Nanobody swaps against a PemK/MazF family toxin

The surface this nanobody covers is made of loops rich in acidic residues, a short strand and one side of a helix, with hydrophobic side chains exposed among the charges. It belongs to a bacterial PemK/MazF family toxin from a type II toxin-antitoxin system.

Target sequence: MNKFKHGDIVLVRFPFTDLKSSKLRPALVISSRGEDLIVVGIFSRIPDEIKDTWVVISEEIQDFSKTGLKKTSITKTEKIATIRHTIVSRKLGKLPSNLLDQVNQALKRALELR

Starting nanobody: QLQLVESGGGLVQAGGSMRLSCAASGFTLNLYSGWHRQAPGKQRELVAKIVSSKTYYDDSVKGRFTISRDNTKNTVYLQMNSLKVEDTAVYYCAAYHQSVLRSGQYWGQGTQVTVSS

Predicted structure:
Amino acid sequence: MNKFKHGDIVLVRFPFTDLKSSKLRPALVISSRGEDLIVVGIFSRIPDEIKDTWVVISEEIQDFSKTGLKKTSITKTEKIATIRHTIVSRKLGKLPSNLLDQVNQALKRALELR
Amino acid sequence: QLQLVESGGGLVQAGGSMRLSCAASGFTLNLYSGWHRQAPGKQRELVAKIVSSKTYYDDSVKGRFTISRDNTKNTVYLQMNSLKVEDTAVYYCAAYHQSVLRSGQYWGQGTQVTVSS
Repeated sequence: MNKFKHGDIVLVRFPFTDLKSSKLRPALVISSRGEDLIVVGIFSRIPDEIKDTWVVISEEIQDFSKTGLKKTSITKTEKIATIRHTIVSRKLGKLPSNLLDQVNQALKRALELR
Repeated sequence: QLQLVESGGGLVQAGGSMRLSCAASGFTLNLYSGWHRQAPGKQRELVAKIVSSKTYYDDSVKGRFTISRDNTKNTVYLQMNSLKVEDTAVYYCAAYHQSVLRSGQYWGQGTQVTVSS
């Protein structure tokens, strides 16, 4: 039974951009659709330049501990995937609603929606 | 209007010191700010950045340059010590603004740093 919801941060073994990676990675649940989740990747390496399709999740925000992340991270909304919910290792936490609102806007930019 | 304005550049002797300042207007310096440089004929490269409260440096400047931020003045600084001729470049301030209304990386117009032997 798919129990994951919009805004959940989950741990998955999925290579969003590097098919050779087998490590568990955090991902943000965008929607739950039957047995499937639409997710975007969360990355801990902070690039030298930040795109407007990314949202920085700062370890200094008030509710950072509720995310279950260990350090400042970036969710990259163009790194989108559909996964079966059964490959989720566990739920780490939830993204605060104000950042989730920003993710929604970044998604529009990544998908070129008006 | 969102704007970054650099100051503090100029001519300095090798071995000398210089401090660059970058004041933000129209938004607060929040999660991500830093300094890049571009030498003639070269690509723009990162010099130093602050991500949240953590600092990062290019290996070529580590131990000589220090980045800092003063949130009360909405300003990020680059203290450059033990300057070398190779540090000659246009230095650009960069900062990322993140909000529901708009997001993007903003750049200053640059300030020239010239290190003479």

Every structure and every verdict on binding here comes from computation, not from experiment. Residues are numbered sequentially along each chain, without an antibody numbering scheme, and CDR1 to CDR3 are the binder's variable loops. Each mutant is made from the running best, initially the starting nanobody, and compared with it.

1. What does Q105M do in the binder's CDR3, where glutamine lies against target E49 and hydrogen-bonds to the backbone of target I50? Result: The mutant is superior by the score and becomes the running best. M105 gives up the hydrogen bond and rests on both target E49 and I50, while binder L31 loses contact with target V56. Nonpolar contact with the isoleucine is probably worth more here than a hydrogen bond that water can also supply.

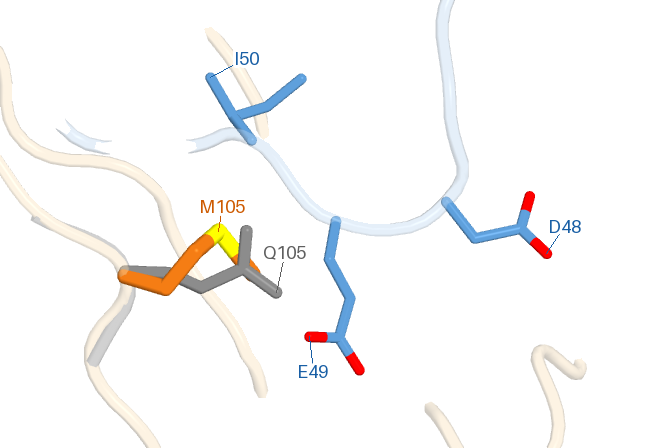
Binder swap Q105M beside target D48, E49 and I50, with the old side chain gray, the new one orange and target residues blue. Throughout, dashed lines are the polar contacts of just the one model drawn; the text goes by what most predictions agree on, which may be fewer bonds.

2. Binder S52 in CDR2 hydrogen-bonds to target S58 and T72 and touches target E60, so what follows from S52R? Result: The swap is expected to reduce affinity greatly and is dropped. Arginine only grazes target E59 and T72, binder S53 loses its hydrogen bond to target E60, and the CDR3 contacts rearrange. The long side chain probably cannot fit where serine made close polar contacts, and so shifts the whole binder.

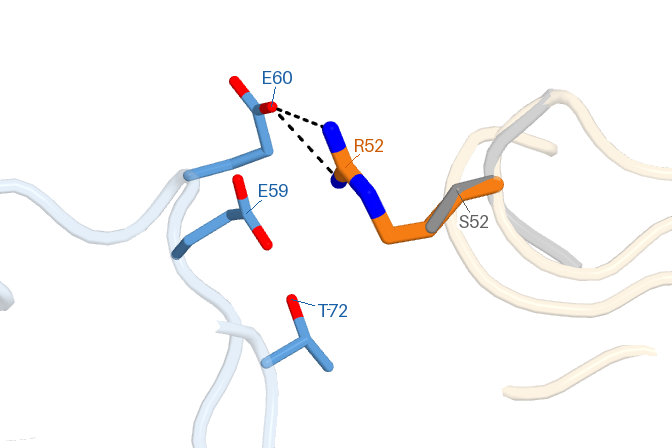
S52R near target E59, E60 and T72, with the old binder laid onto the new pose.

3. How does Y96F fare in CDR3, where the binder's tyrosine sits against target I50 and V56 and hydrogen-bonds to the backbone of target K51 and W54? Result: It is expected to enhance affinity and is carried forward. F96 keeps target I50 and V56 and now leans on K51, without the hydrogen bonds. The ring seems to be what matters, and the hydroxyl's bonds may not have repaid the cost of taking it out of water.

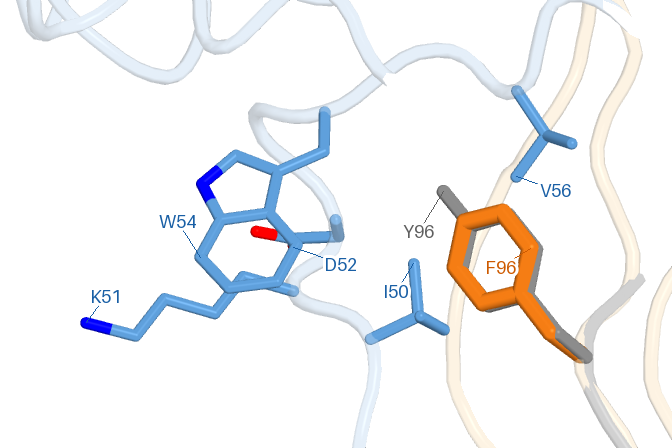
Y96F among target I50, K51, D52, W54 and V56.

4. What comes of N30D, at a CDR1 position of the binder with no steady target contact? Result: The score is about the same, and the swap is not kept. Aspartate finds no lasting partner either, so its charge probably sits too far from the target to matter.

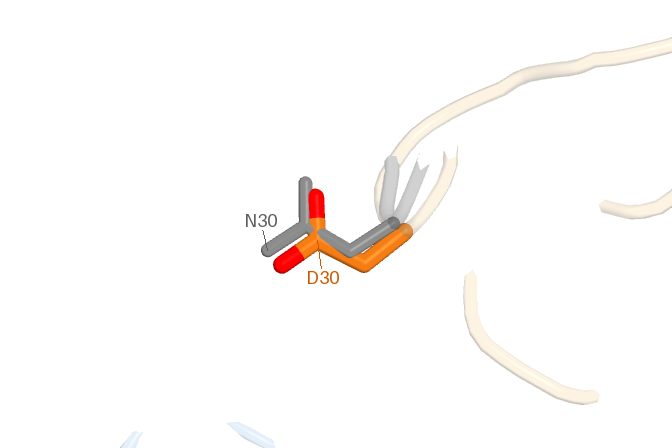
N30D on the binder, with no target residue close enough to draw.

5. Binder V100 in CDR3 rests on D101 of the target's helix, so what does V100L change? Result: Predicted affinity hardly moves, and valine stays. Leucine reaches target Q102 as well as D101, but extra hydrocarbon against these polar side chains apparently offers little.

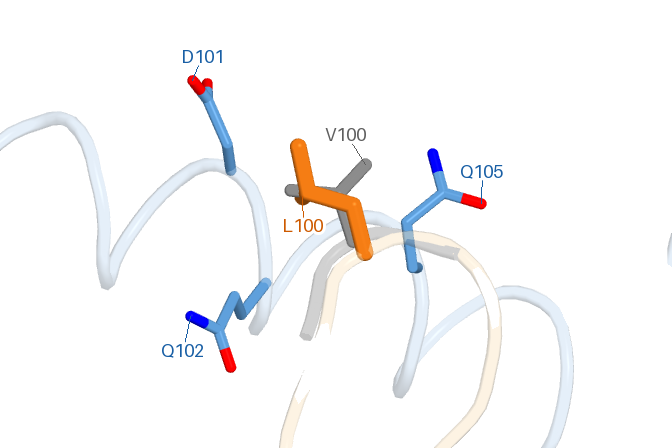
V100L beside target D101, Q102 and Q105.

6. What is the effect of Y32F in CDR1, where the binder's tyrosine touches target D48 and I50 and hydrogen-bonds to the D48 backbone? Result: The mutant is about level with the running best by the score and is not adopted. F32 contacts target I46, D48 and I50, and binder M105 picks up target E49 in this model. The added packing may roughly offset the missing hydrogen bond.

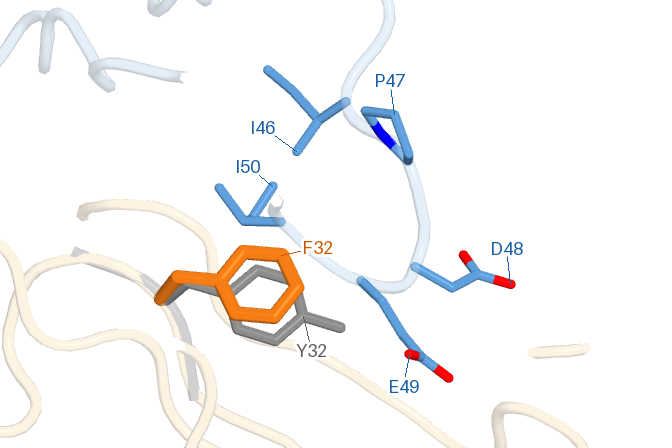
Y32F beside target I46, P47, D48, E49 and I50.

7. Binder F96 lies against target I50, K51 and V56, so how does F96I compare? Result: It is far inferior by the score, and phenylalanine stays. Isoleucine holds only target I50, while binder Y32 loses I50 and binder K49 loses its bond to the backbone of target P47. Hydrophobicity alone seems insufficient: tyrosine and phenylalanine both span the gap from loop to strand, which the shorter, branched side chain does not.

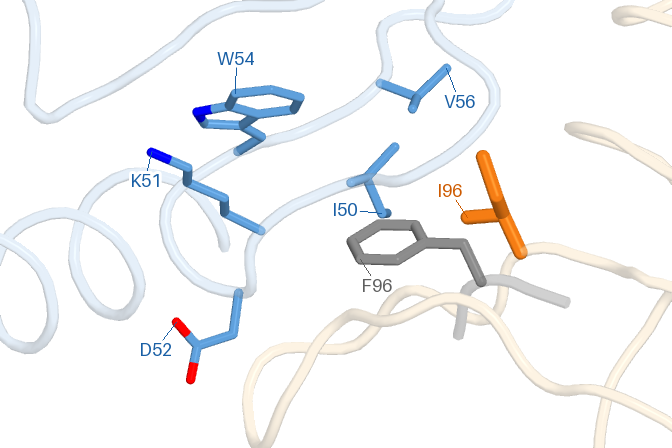
F96I among target I50, K51, D52, W54 and V56.

8. What happens with Q98G in CDR3, where the binder's glutamine contacts target V55, V56 and Q102 and hydrogen-bonds to the V56 backbone? Result: This swap is expected to reduce affinity sharply and is discarded. Glycine merely brushes target Q102, and binder F96 loses target K51. Removing the side chain probably removes an anchor on the strand, and glycine may also loosen the loop.

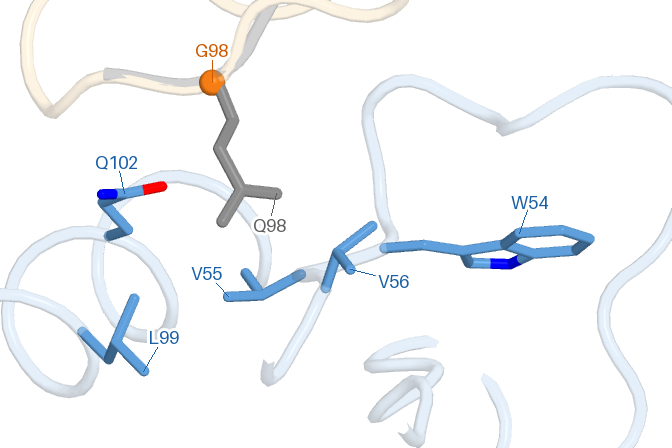
Q98G near target W54, V55, V56, L99 and Q102.

9. Binder S103 in CDR3 makes only glancing contact with target D52 and R109, so what does S103E bring? Result: By the score the mutant is far inferior, and serine is retained. Glutamate presses against both target residues and forms a salt bridge with R109, while binder F96 loses target K51. The gained contacts do not explain the drop. Repulsion from target D52, or the cost of partly burying a charge, may outweigh the salt bridge.

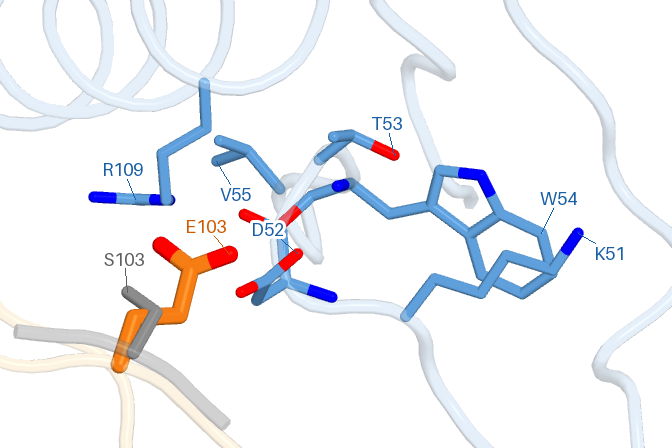
S103E near target K51, D52, T53, W54, V55 and R109.

10. What do L31R and S52Y do together, given that binder L31 in CDR1 touches target V56 in the running best, and binder S52 bonds to target S58 and T72 and contacts E60? Result: The pair is expected to reduce affinity greatly, and neither swap is kept. R31 hydrogen-bonds to target Q102, and Y52 lies on target V56 and S58 without serine's bonds. Binder F96 and Q98 both lose their packing against V56. The bulkier residues may push CDR3 off the strand, though the blame cannot be divided between them.

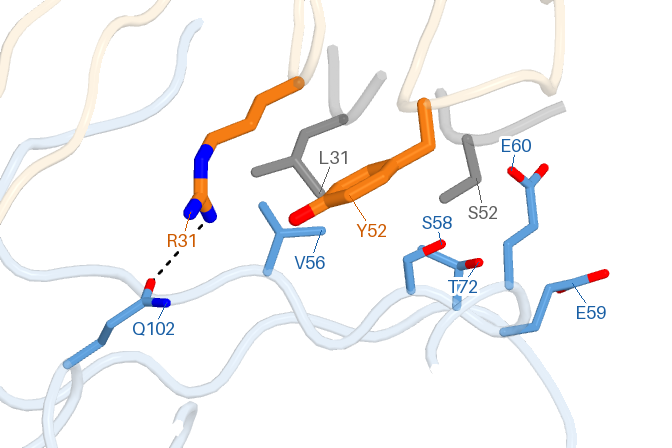
L31R and S52Y with target V56, S58, E59, E60, T72 and Q102.

11. How does Y32F fare alongside H97L, when binder Y32 touches target D48 and I50 and bonds to the D48 backbone, and binder H97 in CDR3 has no steady target contact? Result: This mutant is superior by the score, and both swaps enter the running best. F32 contacts target I46, D48 and I50, while L97 still has no stable partner on the target. Binder F96 and S103 gain target D52, and binder M105 gains target E49. Since Y32F alone was neutral, H97L appears to contribute, by itself or through the pairing, perhaps by adjusting the shape of CDR3.

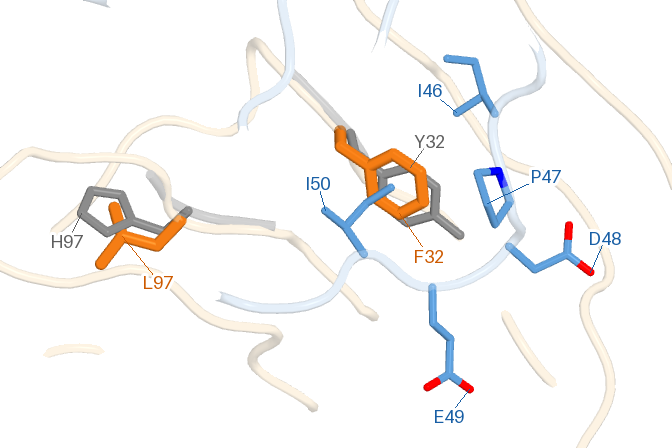
Y32F and H97L with target I46, P47, D48, E49 and I50.

12. What follows from S99G with M105Q, where binder S99 in CDR3 just reaches target Q102 and binder M105 rests on target E49 and I50? Result: The combination is far inferior by the score and is set aside. G99 still only skims target Q102. Binder Q105 keeps target E49 but trades packing on I50 for a bond to its backbone, and binder S103 loses target D52. Undoing the earlier methionine swap is a plausible cause, although this mutant alone cannot separate the two changes.

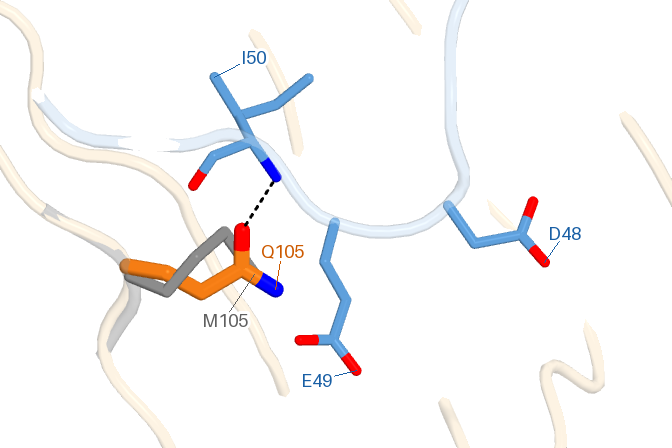
M105Q beside target D48, E49 and I50.

13. What does S99G do alone, replacing the binder serine that lightly touches target Q102? Result: Expected affinity is essentially unchanged, and the running best keeps serine. Glycine makes the same faint contact. This suggests that the previous loss came mainly from M105Q, in agreement with the first mutant.

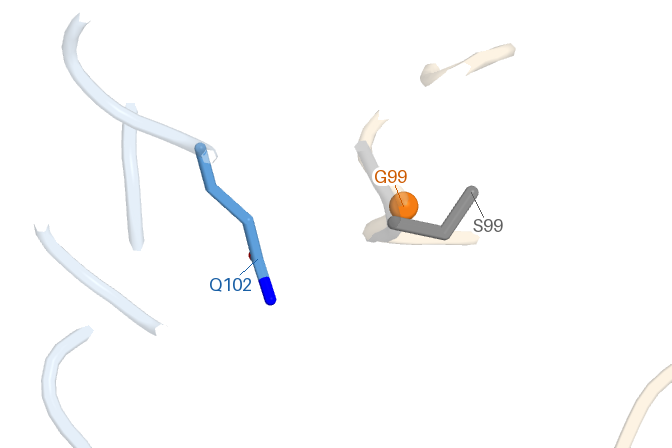
S99G beside target Q102.

14. Binder L31 sits against target V56, so how does L31Y turn out? Result: The mutant is inferior by the score, and leucine remains. Tyrosine keeps target V56 and adds S58 and I61, and binder S53 gains packing against target E60, but binder M105 loses target E49. The larger ring may tilt the binder toward one edge of the site at the expense of the other.

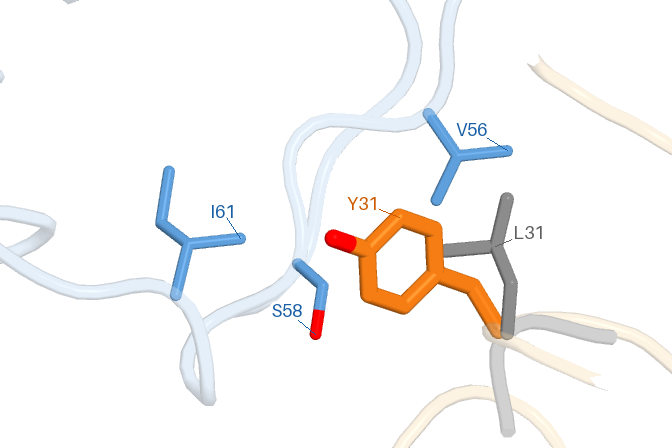
L31Y beside target V56, S58 and I61.

15. What comes of K49M with V100T, when binder K49 in CDR2 forms a salt bridge with target D48 and bonds to the backbone of target I46 and P47, and binder V100 touches target D101? Result: The score shows no clear difference, and neither swap is carried forward. M49 lies against target I46 and D48, T100 only skims the target helix, and binder S103 loses target D52. Methionine's packing may stand in for lysine's polar bonds, though the two swaps could also mask each other.

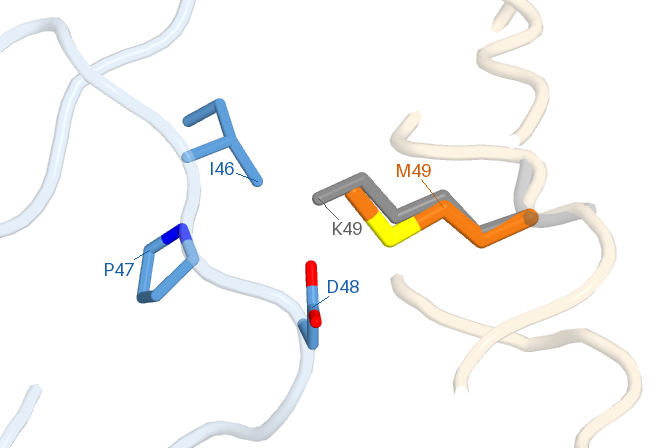
K49M beside target I46, P47 and D48.

16. What does F32L do, where the binder's phenylalanine covers target I46, D48 and I50? Result: It is expected to reduce affinity greatly and is rejected. Leucine retains only target I50, and binder F96 loses target D52, although binder K54 gains a salt bridge with target E59. Because tyrosine and phenylalanine performed alike, the likely requirement is an aromatic ring broad enough to lie across this loop.

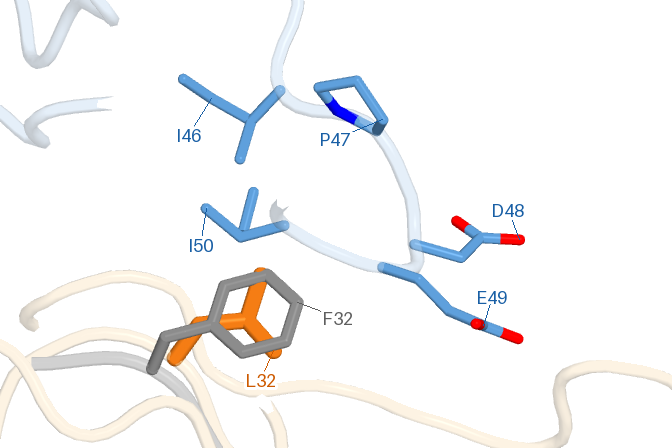
F32L beside target I46, P47, D48, E49 and I50.

The overall best is mutant 11, which carries Y32F, Y96F, H97L and Q105M. It is far superior to the starting nanobody by the score, and its interface is predicted with confidence.

Final nanobody: QLQLVESGGGLVQAGGSMRLSCAASGFTLNLFSGWHRQAPGKQRELVAKIVSSKTYYDDSVKGRFTISRDNTKNTVYLQMNSLKVEDTAVYYCAAFLQSVLRSGMYWGQGTQVTVSS

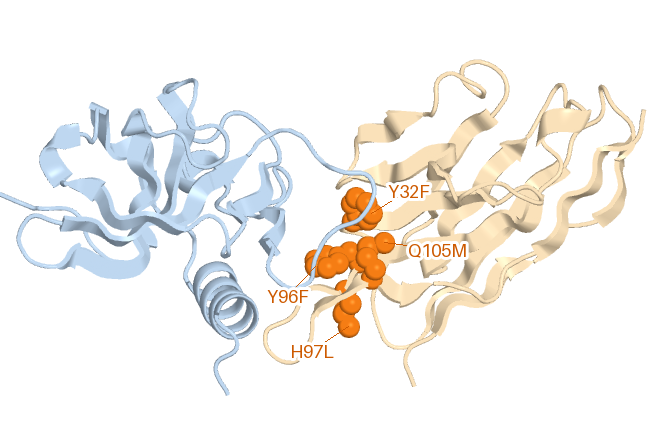
The whole final complex, with the target pale blue, the binder pale orange and the side chains that differ from the start as orange spheres.

Against this target, the predictions favor covering the hydrophobic side chains of target I46, I50 and V56. That calls for aromatic rings at binder positions 32 and 96, with phenylalanine preferred to tyrosine at 96, and for methionine over glutamine at 105. Leucine at binder 97, tested only alongside F32, seems to help indirectly.

The predictions also favor keeping polar residues that already fit: binder Q98 bonded to the backbone of target V56, and the small binder S52 bonded to target S58 and T72. Binder positions 30, 99 and 100 tolerate the swaps tried, as does 49 within a paired swap.

They disfavor smaller aliphatic side chains in place of the rings at binder 32 and 96, glycine at 98, arginine and perhaps other bulky residues at 52, tyrosine at 31, and glutamate at 103 beside target D52. An added contact or salt bridge is no guarantee of higher predicted affinity, particularly when the existing packing suffers.